# Shaping a minibinder for an HTH cro/C1-type protein

The target is an HTH cro/C1-type domain-containing protein from the Terrabacteria group.

Target sequence: MELSIHERLKDLRVERGLTLEQLAEQTHLSKSALGSYEAEDFKDISHYALIKLAKFYGVTVDYLLGVAETKSHPNALSAPPLTASPVFANG

Starting binder: SNLNLPRKFSVVDIEGFSPEQKKDVIELVENFEGSAIELAEKFAELVKEILGADEIEDIEIDEDDDGIISIHVDYILNGKKSFSPVYIEAVN

Modelled complex:
């Protein structure tokens, strides 16, 4: 049911119509690293790379790591339900 | 920020190294004075030496809007493609 980090990263890129090369250019991460992160063979991903990808895609690190099911910045911990989300991170 | 400017650097993050190997990477970066391009060449030599890479395929250098420089080395190890990045920032 829940997507892996590799699947989530690939889905996010494909949804935006980006090639790995375009993603590399826009995030300043290497194309080979990005391809490896999207492969099923899990590779060590630095905190720096995780934060860059989360900011670029407009999702939380929690979503990328599979802790949250939603792509948006969650507001459930600090705001009432159904209110506009506070911005906890800016890209 | 210019990749050709001679500077000193510190390590922000590293991927793909053992804890002992990370010490070697940190030592290289933090004892180096020169351009990021020159450092990338030294880093690729270190990757070949400490990881035992058969071949260095590529070295990529980039700098983001926050001034963080990424050095990504693509290499062949035991017949397989791999990569090892280091993320650095200029100091003083």
């Amino acid at each position: 049911m829940e997507l892996s980090i590799h699947e989530r990263l690939k889905d996010l890129r494909v949804e935006r119509g980006l090639t790995l090369e375009q993603l590399a250019e826009q995030t300043h991460l290497s194309k080979s690293a990005l391809g490896s992160y999207e492969a099923e063979d899990f590779k060590d991903i630095s905190h720096y790379a995780l934060i860059k990808l989360a900011k670029f895609y407009g999702v939380t690190v929690d979503y990328l790591l599979g802790v949250a099911e939603t792509k948006s910045h969650p507001n459930a911990l600090s705001a009432p339900p159904l209110t506009a989300s506070p911005v906890f991170a800016n890209g | 920020s210019n990749l050709n400017l001679p500077r000193k650097f510190s390590v922000v993050d590293i991927e793909g190294f053992s804890p002992e190997q990370k010490k070697d990477v940190i030592e290289l970066v933090e004892n180096f004075e020169g351009s990021a391009i020159e450092l990338a060449e030294k880093f690729a030599e270190l990757v070949k030496e400490i990881l035992g890479a058969d071949e260095i395929e590529d070295i990529e250098i980039d700098e983001d809007d926050d001034g963080i420089i990424s050095i990504h080395v693509d290499y062949i190890l035991n017949g397989k493609k791999s990569f090892s990045p280091v993320y650095i920032e200029a100091v003083n």

Every structure and binding outcome here is a computational prediction, not an assay result.

## 1. Asp62→Glu

Binder Asp62, on strand 2, rests against target His28 and hydrogen-bonds to it. With Glu there, predicted binding is reduced, and the complex cannot be modelled with confidence. The charge is the same, so the extra methylene probably pushes the carboxylate out of position.

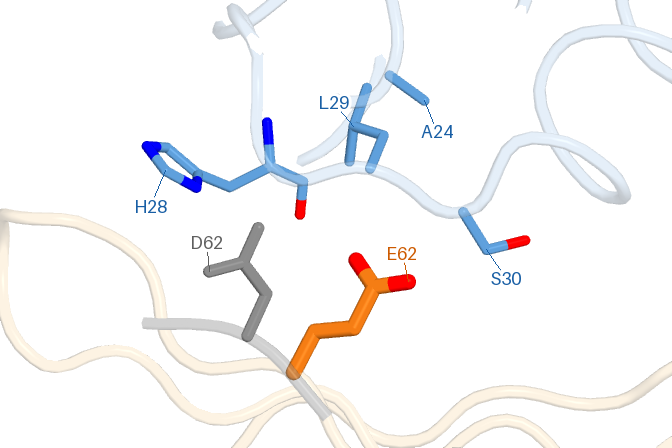
Asp62→Glu beside target His28 and Leu29, with the old side chain gray, the new one orange and target residues blue. In every panel, a dashed line is a polar contact in that particular model; the discussion ignores those that don't recur across predictions.

## 2. Asp13→Asn/Asp62→Glu/Phe83→Trp

Alongside the Asp62 substitution, this mutant alters Asp13, which hydrogen-bonds to the backbone of target His47 and Tyr48, and Phe83, which lies against target Ala33, Ser36 and Lys43. Predicted affinity is far lower, with no reliable pose. Glu62 is unfavorable alone, and the lost charge at 13 or the larger ring at 83 may add to the cost.

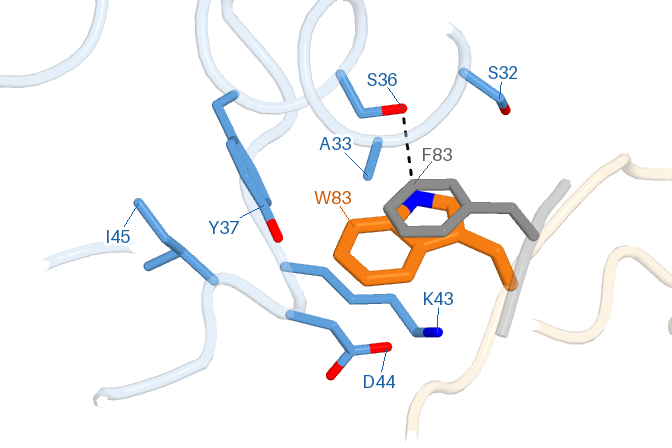
Phe83→Trp near target Ala33, Ser36 and Lys43.

## 3. Asp13→Tyr/His72→Phe/Tyr87→Met

Besides Asp13, this mutant replaces His72, which hydrogen-bonds to target Ser30, and Tyr87, which sits against target Leu29 and Tyr48. Predicted binding is greatly reduced, and the binder's placement becomes uncertain. Polar anchors and an aromatic contact are altered together, so no single substitution can be blamed.

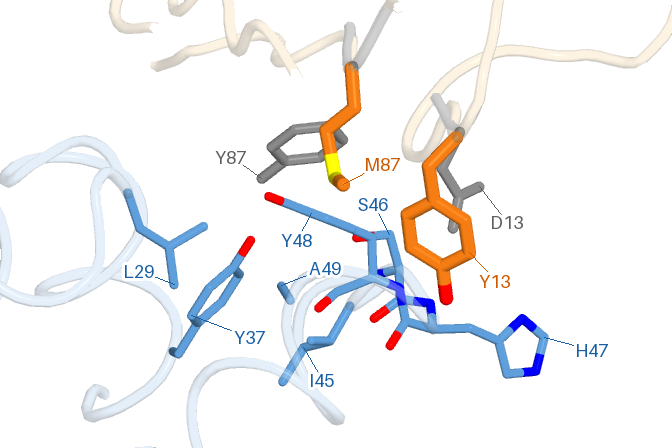
Asp13→Tyr and Tyr87→Met, overlaid on the working design's pose, near target Leu29, His47 and Tyr48.

## 4. Ile68→Trp

Ile68, on strand 3, leans on target Tyr48. Tryptophan gives lower predicted affinity and no trustworthy pose. A bulky indole may not fit where a compact aliphatic group meets the target's ring.

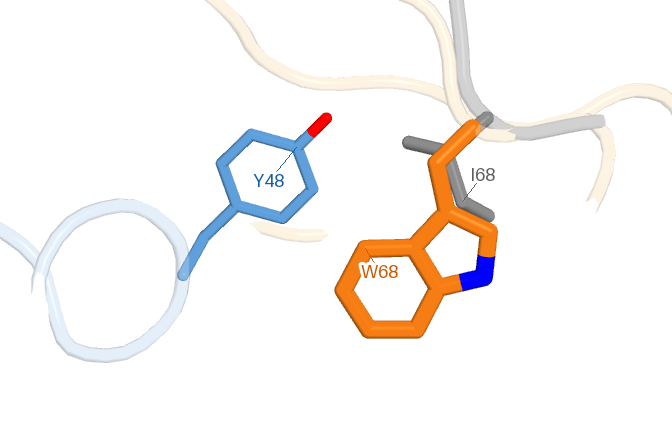
Ile68→Trp next to target Tyr48.

## 5. Asp13→Gln

This time Asp13, on strand 1, changes alone. It nestles against target Ser46 and Tyr48 while bonding to the backbone of His47 and Tyr48. Predicted binding is sharply reduced, leaving no dependable model of the complex. Those target residues begin a helix, where free backbone NH groups welcome a carboxylate, and the longer, neutral Gln is probably a poor stand-in.

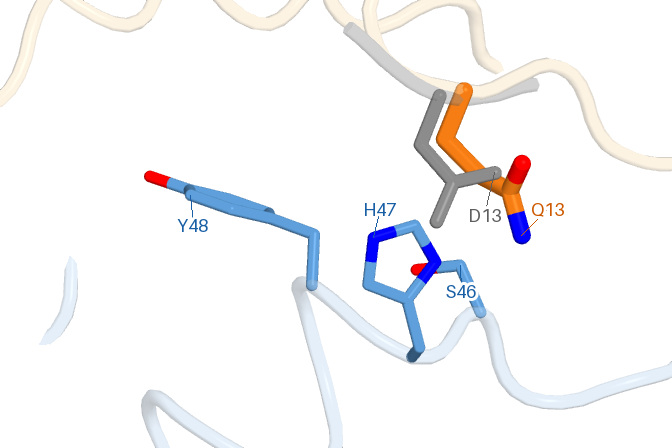
Asp13→Gln beside target Ser46, His47 and Tyr48.

## 6. Phe83→Tyr

Phe83, on strand 4, covers target Ala33 and Ser36 and touches Lys43, to which its backbone hydrogen-bonds. Adding a hydroxyl improves predicted binding, and this mutant becomes the working design.

Tyr83 keeps the backbone bond, now reaches target Ser32 and hydrogen-bonds to Ser36. A ring with a polar tip seems well matched to this patch of alanine and serines, even though binder His72 loses its bond to target Ser30.

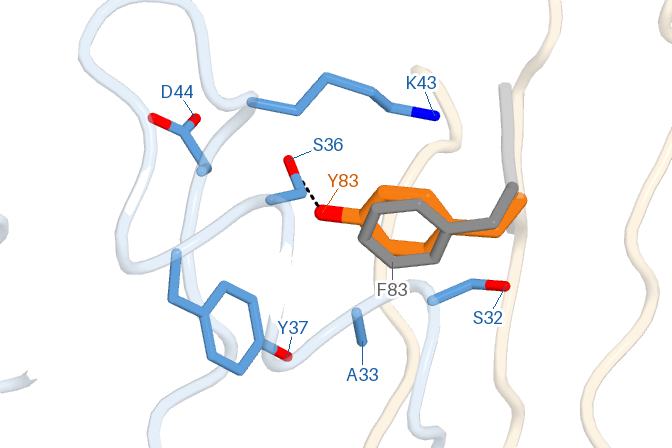
Phe83→Tyr near target Ser32, Ala33, Ser36 and Lys43.

## 7. Glu15→Thr

From a binder loop, Glu15 stretches along target Asp44 and Ile45 and hydrogen-bonds to Tyr37 and the Ser46 backbone. Predicted affinity is lower with threonine. Thr15 touches only Ser46 and appears too short to make those bonds. A new bond from binder Glu60 to target Ser30 does not make up the difference.

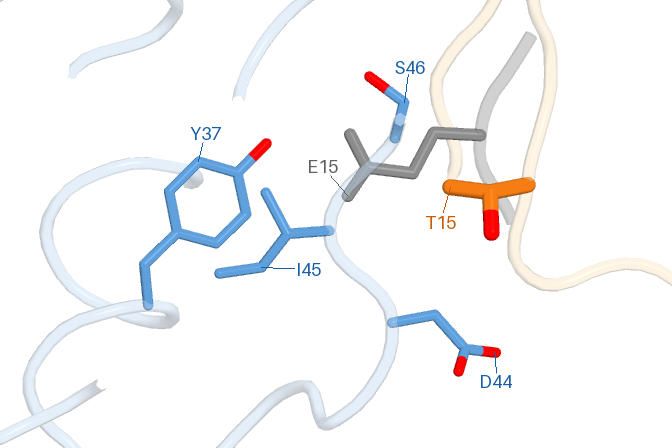
Glu15→Thr among target Tyr37, Asp44, Ile45 and Ser46.

## 8. Gly16→Leu/Glu63→Asp/Tyr87→His

Gly16 and Glu63 only graze target Lys43 and His28, respectively, while Tyr87 sits against Leu29 and Tyr48. The mutant's predicted binding is much reduced, and its pose is unresolved. Replacing glycine could strain the loop, and histidine offers less hydrophobic surface than tyrosine, but these effects cannot be separated.

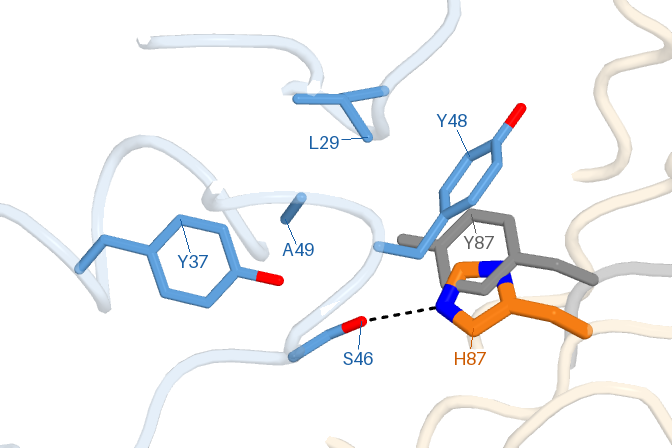
Tyr87→His near target Leu29 and Tyr48.

## 9. Asp64→Glu

Asp64, on strand 2, touches target His28, hydrogen-bonds to Tyr48 and forms a salt bridge with Lys52. Lengthening it leaves predicted affinity far lower, without a convincing pose. As at position 62, charge alone is not enough: the short side chain probably places its carboxylate where these partners can share it.

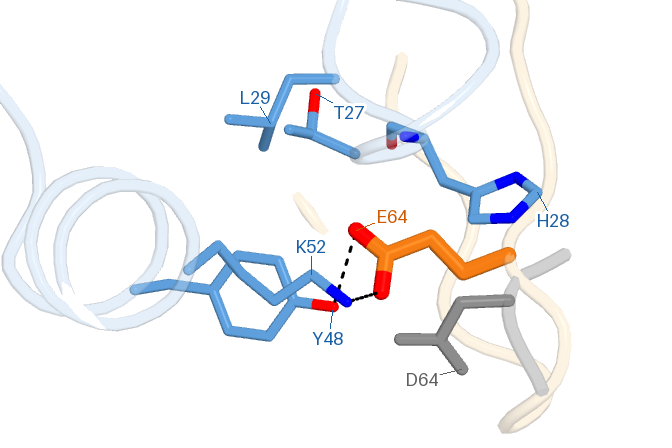
Asp64→Glu among target His28, Tyr48 and Lys52.

## 10. Asp13→Pro/Asp64→Phe/Ile68→Met

The three binder residues replaced here all meet target Tyr48, and Asp64 also pairs with Lys52. Predicted binding is severely reduced, and no pose can be trusted. Losing the carboxylates is a likely cause, since each aspartate is sensitive even to milder changes. The part played by Met68 is unknown.

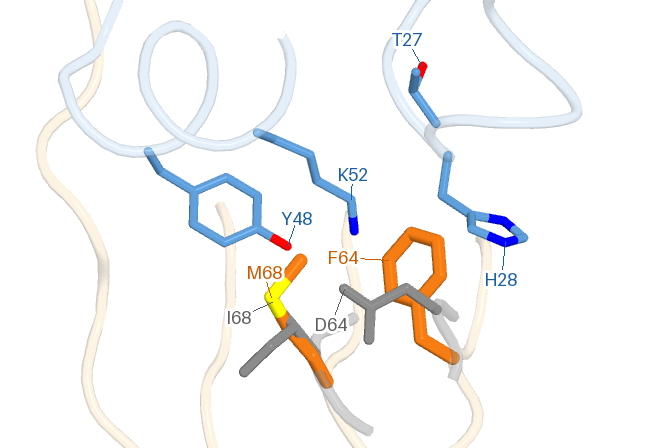
Asp64→Phe and Ile68→Met, superimposed on the working design's pose, near target His28, Tyr48 and Lys52.

## 11. Glu63→Val/His72→Gln/Tyr87→Phe

In the working design, Glu63 brushes target His28, His72 lies against Leu29 and Ser30, and Tyr87 meets Leu29 and Tyr48. Together, the substitutions lower predicted affinity.

The Val63 backbone bonds to target His28, Gln72 bonds to Ser30, and Phe87 keeps the ring's contacts. However, binder Ser70 loses its hydrogen bond to the target's His28 backbone, which may offset the gains.

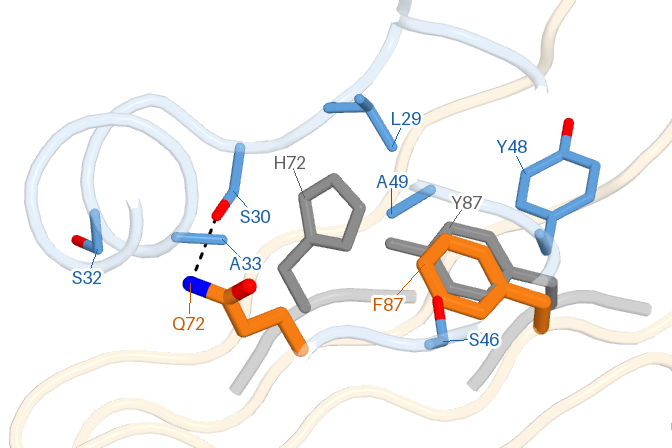
Tyr87→Phe and His72→Gln near target Leu29, Ser30 and Tyr48.

## 12. Tyr87→Phe

Here the only change is removing the hydroxyl from Tyr87, the strand 4 ring against target Leu29 and Tyr48. Predicted binding is reduced. Phe87 retains those neighbors and adds Ser46, while binder Glu15 slips away from target Asp44. The hydroxyl has no modelled hydrogen bond to the target, so the contacts do not clearly explain its value.

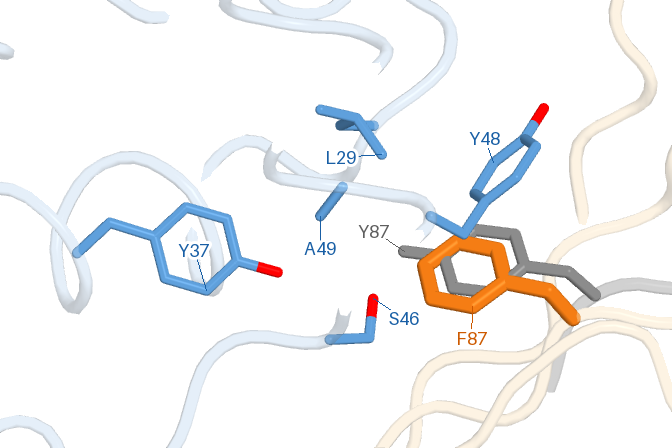
Tyr87→Phe beside target Leu29, Ser46 and Tyr48.

## 13. His72→Gln

His72, on strand 3, rests on target Leu29 and Ser30. Glutamine alone yields lower predicted affinity. It hydrogen-bonds to Ser30 but gives up Leu29, and binder Glu15 loses touch with target Asp44. The bond from binder Ser70 to the target's His28 backbone also disappears, as in mutant 11, suggesting that Gln72 makes its own bond at a neighbor's expense.

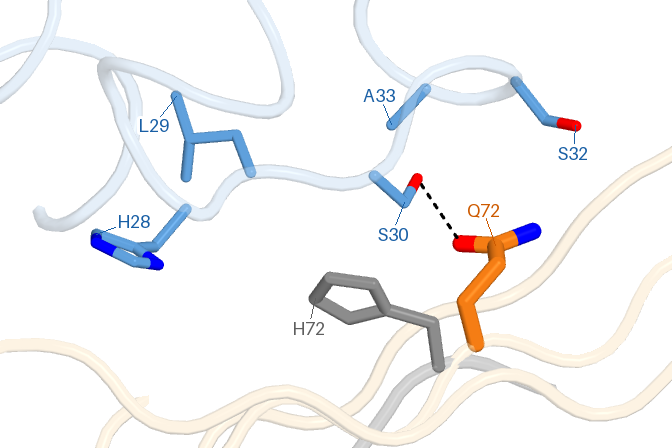
His72→Gln near target His28, Leu29 and Ser30.

## 14. Ile37→Val/Ile68→Val/His72→Asn

Three binder side chains shrink: Ile37, in helix 2 with no lasting target contact; Ile68, against target Tyr48; and His72, against Leu29 and Ser30. Predicted binding is greatly improved, and all three substitutions enter the working design.

Val68 still meets Tyr48, while Asn72 touches only Ser30 and, unlike Gln, leaves binder Ser70's bond intact. Smaller residues may let strand 3 settle more comfortably against the target, but no new contact explains the gain, and none of the three can be credited individually.

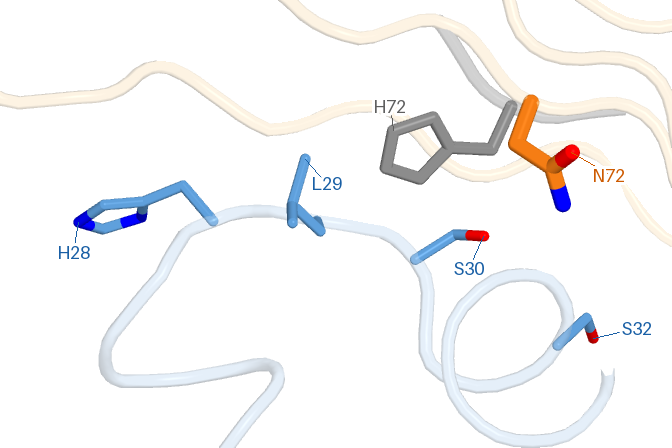
His72→Asn near target Leu29 and Ser30.

## 15. Glu15→Thr

This substitution returns in the updated working design, where Glu15 hydrogen-bonds to target Tyr37 and to both the side chain and backbone of Ser46. Predicted affinity is far lower. Thr15 merely touches Asp44 and Ser46, and binder Glu60's new bonds to target Ser30 and Lys31 fail to compensate. The result in both backgrounds suggests that this position needs glutamate's reach and carboxylate.

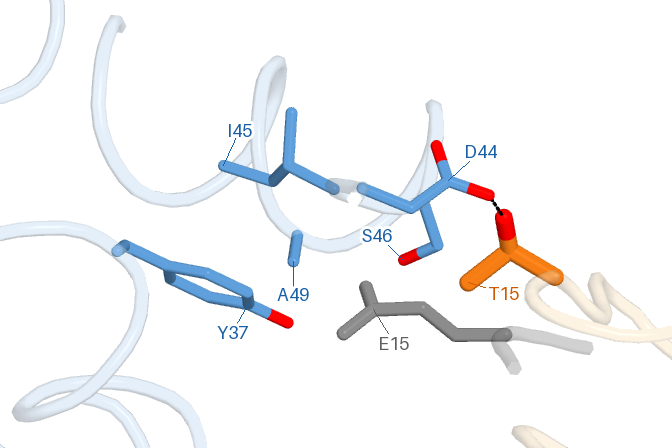
Glu15→Thr near target Tyr37, Asp44 and Ser46.

## 16. Ile59→Val

Ile59, on strand 2, has no persistent contact with the target. Trimming it leaves predicted binding essentially unchanged, and the working design keeps isoleucine. Val59 also stays clear of the target, and as another branched, strand-friendly residue it probably serves the fold similarly.

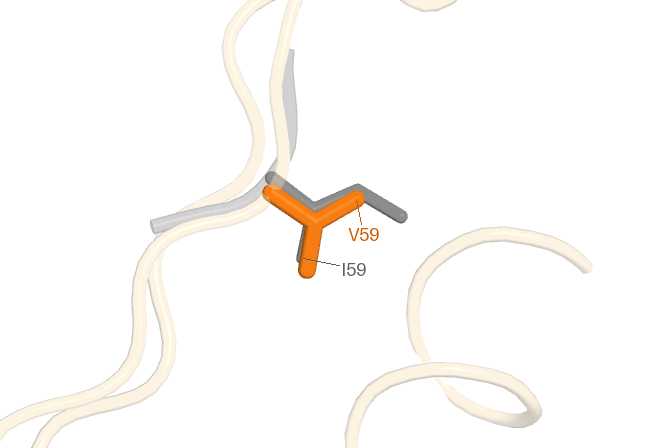
Ile59→Val, with no target residue close enough to show.

## 17. Ile14→Leu

Ile14 lies between binder Asp13 and Glu15 but only skims target Ser46. Predicted affinity is about the same with leucine, which is not carried forward. Leu14 is just as peripheral, and closer contact between binder Asp64 and target Lys52 brings no evident benefit.

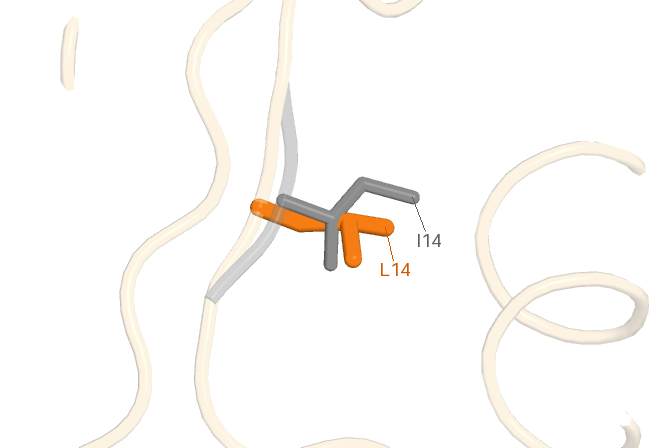
Ile14→Leu, with no target residue in drawing range.

## 18. Ile14→Met

The same Ile14, with its glancing contact to target Ser46, now becomes methionine. Predicted binding is improved, and Met14 joins the working design. It hardly touches Ser46 either, so the contacts do not account for the gain. An unbranched side chain, unlike Ile or Leu, might pack within the binder in a way that better positions its neighbors.

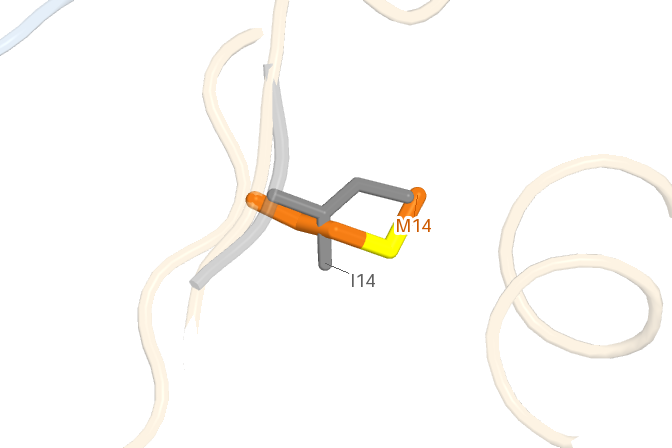
Ile14→Met, with no target residue near enough to appear.

## 19. Asp13→Leu/Glu63→Gln/Tyr87→Arg

Asp13 bonds to the backbone of target His47 and Tyr48, Glu63 is at the fringe of His28, and Tyr87 lies against Leu29 and Tyr48. Predicted binding is drastically reduced, with no credible pose. Leucine's side chain cannot hydrogen-bond, and arginine brings charge to a largely hydrophobic contact; either could contribute.

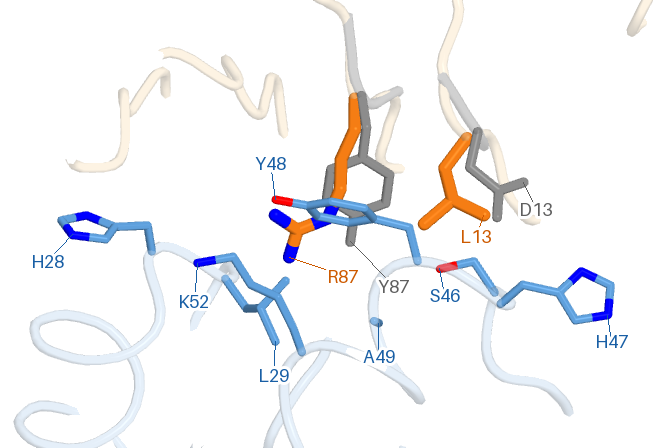
Asp13→Leu and Tyr87→Arg, laid over the working design's pose, near target Leu29, His47 and Tyr48.

## The final design

The best design overall is mutant 18, carrying Ile14→Met/Ile37→Val/Ile68→Val/His72→Asn/Phe83→Tyr. Its predicted binding is greatly improved over the starting binder's, and its interface is modelled with confidence.

Final binder: SNLNLPRKFSVVDMEGFSPEQKKDVIELVENFEGSAVELAEKFAELVKEILGADEIEDIEIDEDDDGVISINVDYILNGKKSYSPVYIEAVN

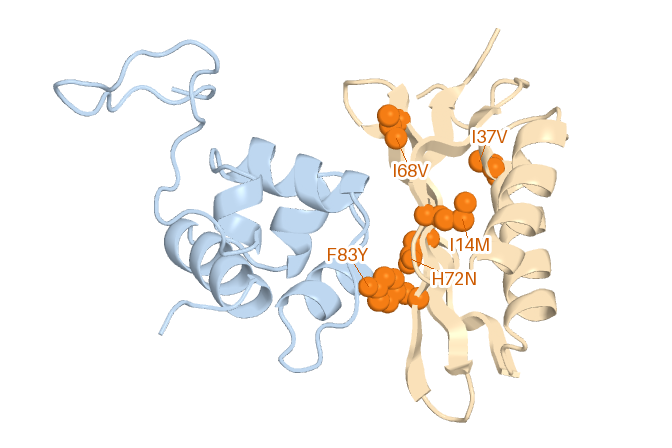
The final complex, with the target pale blue, the binder pale orange and the side chains that differ from the start as orange spheres.

## What this target wants

The predictions favor carboxylates with the right reach. On the binder, that means Asp13 at the backbone of target His47 and Tyr48, Glu15 at Tyr37 and Ser46, Asp62 at His28, and Asp64 at Tyr48 and Lys52. Even Asp→Glu is disfavored at 62 and 64, as are Gln at 13 and Thr at 15.

They also favor two binder tyrosines over phenylalanine: Tyr83 on target Ser32, Ala33 and Ser36, and Tyr87 against Leu29 and Tyr48. Along strand 3, the preferred arrangement has compact Val68 at target Tyr48 and Asn72 at Ser30, though these were only tested together with Val37. Binder Ser70 and Asp74 add hydrogen bonds to the target's His28 backbone and Ser32. Trp at 68 and Gln at 72 are best avoided.

At the edge of the interface, Met14 is favored for reasons the contacts leave open. Throughout, the predictions reward a new hydrogen bond only when the main anchors around it stay in place.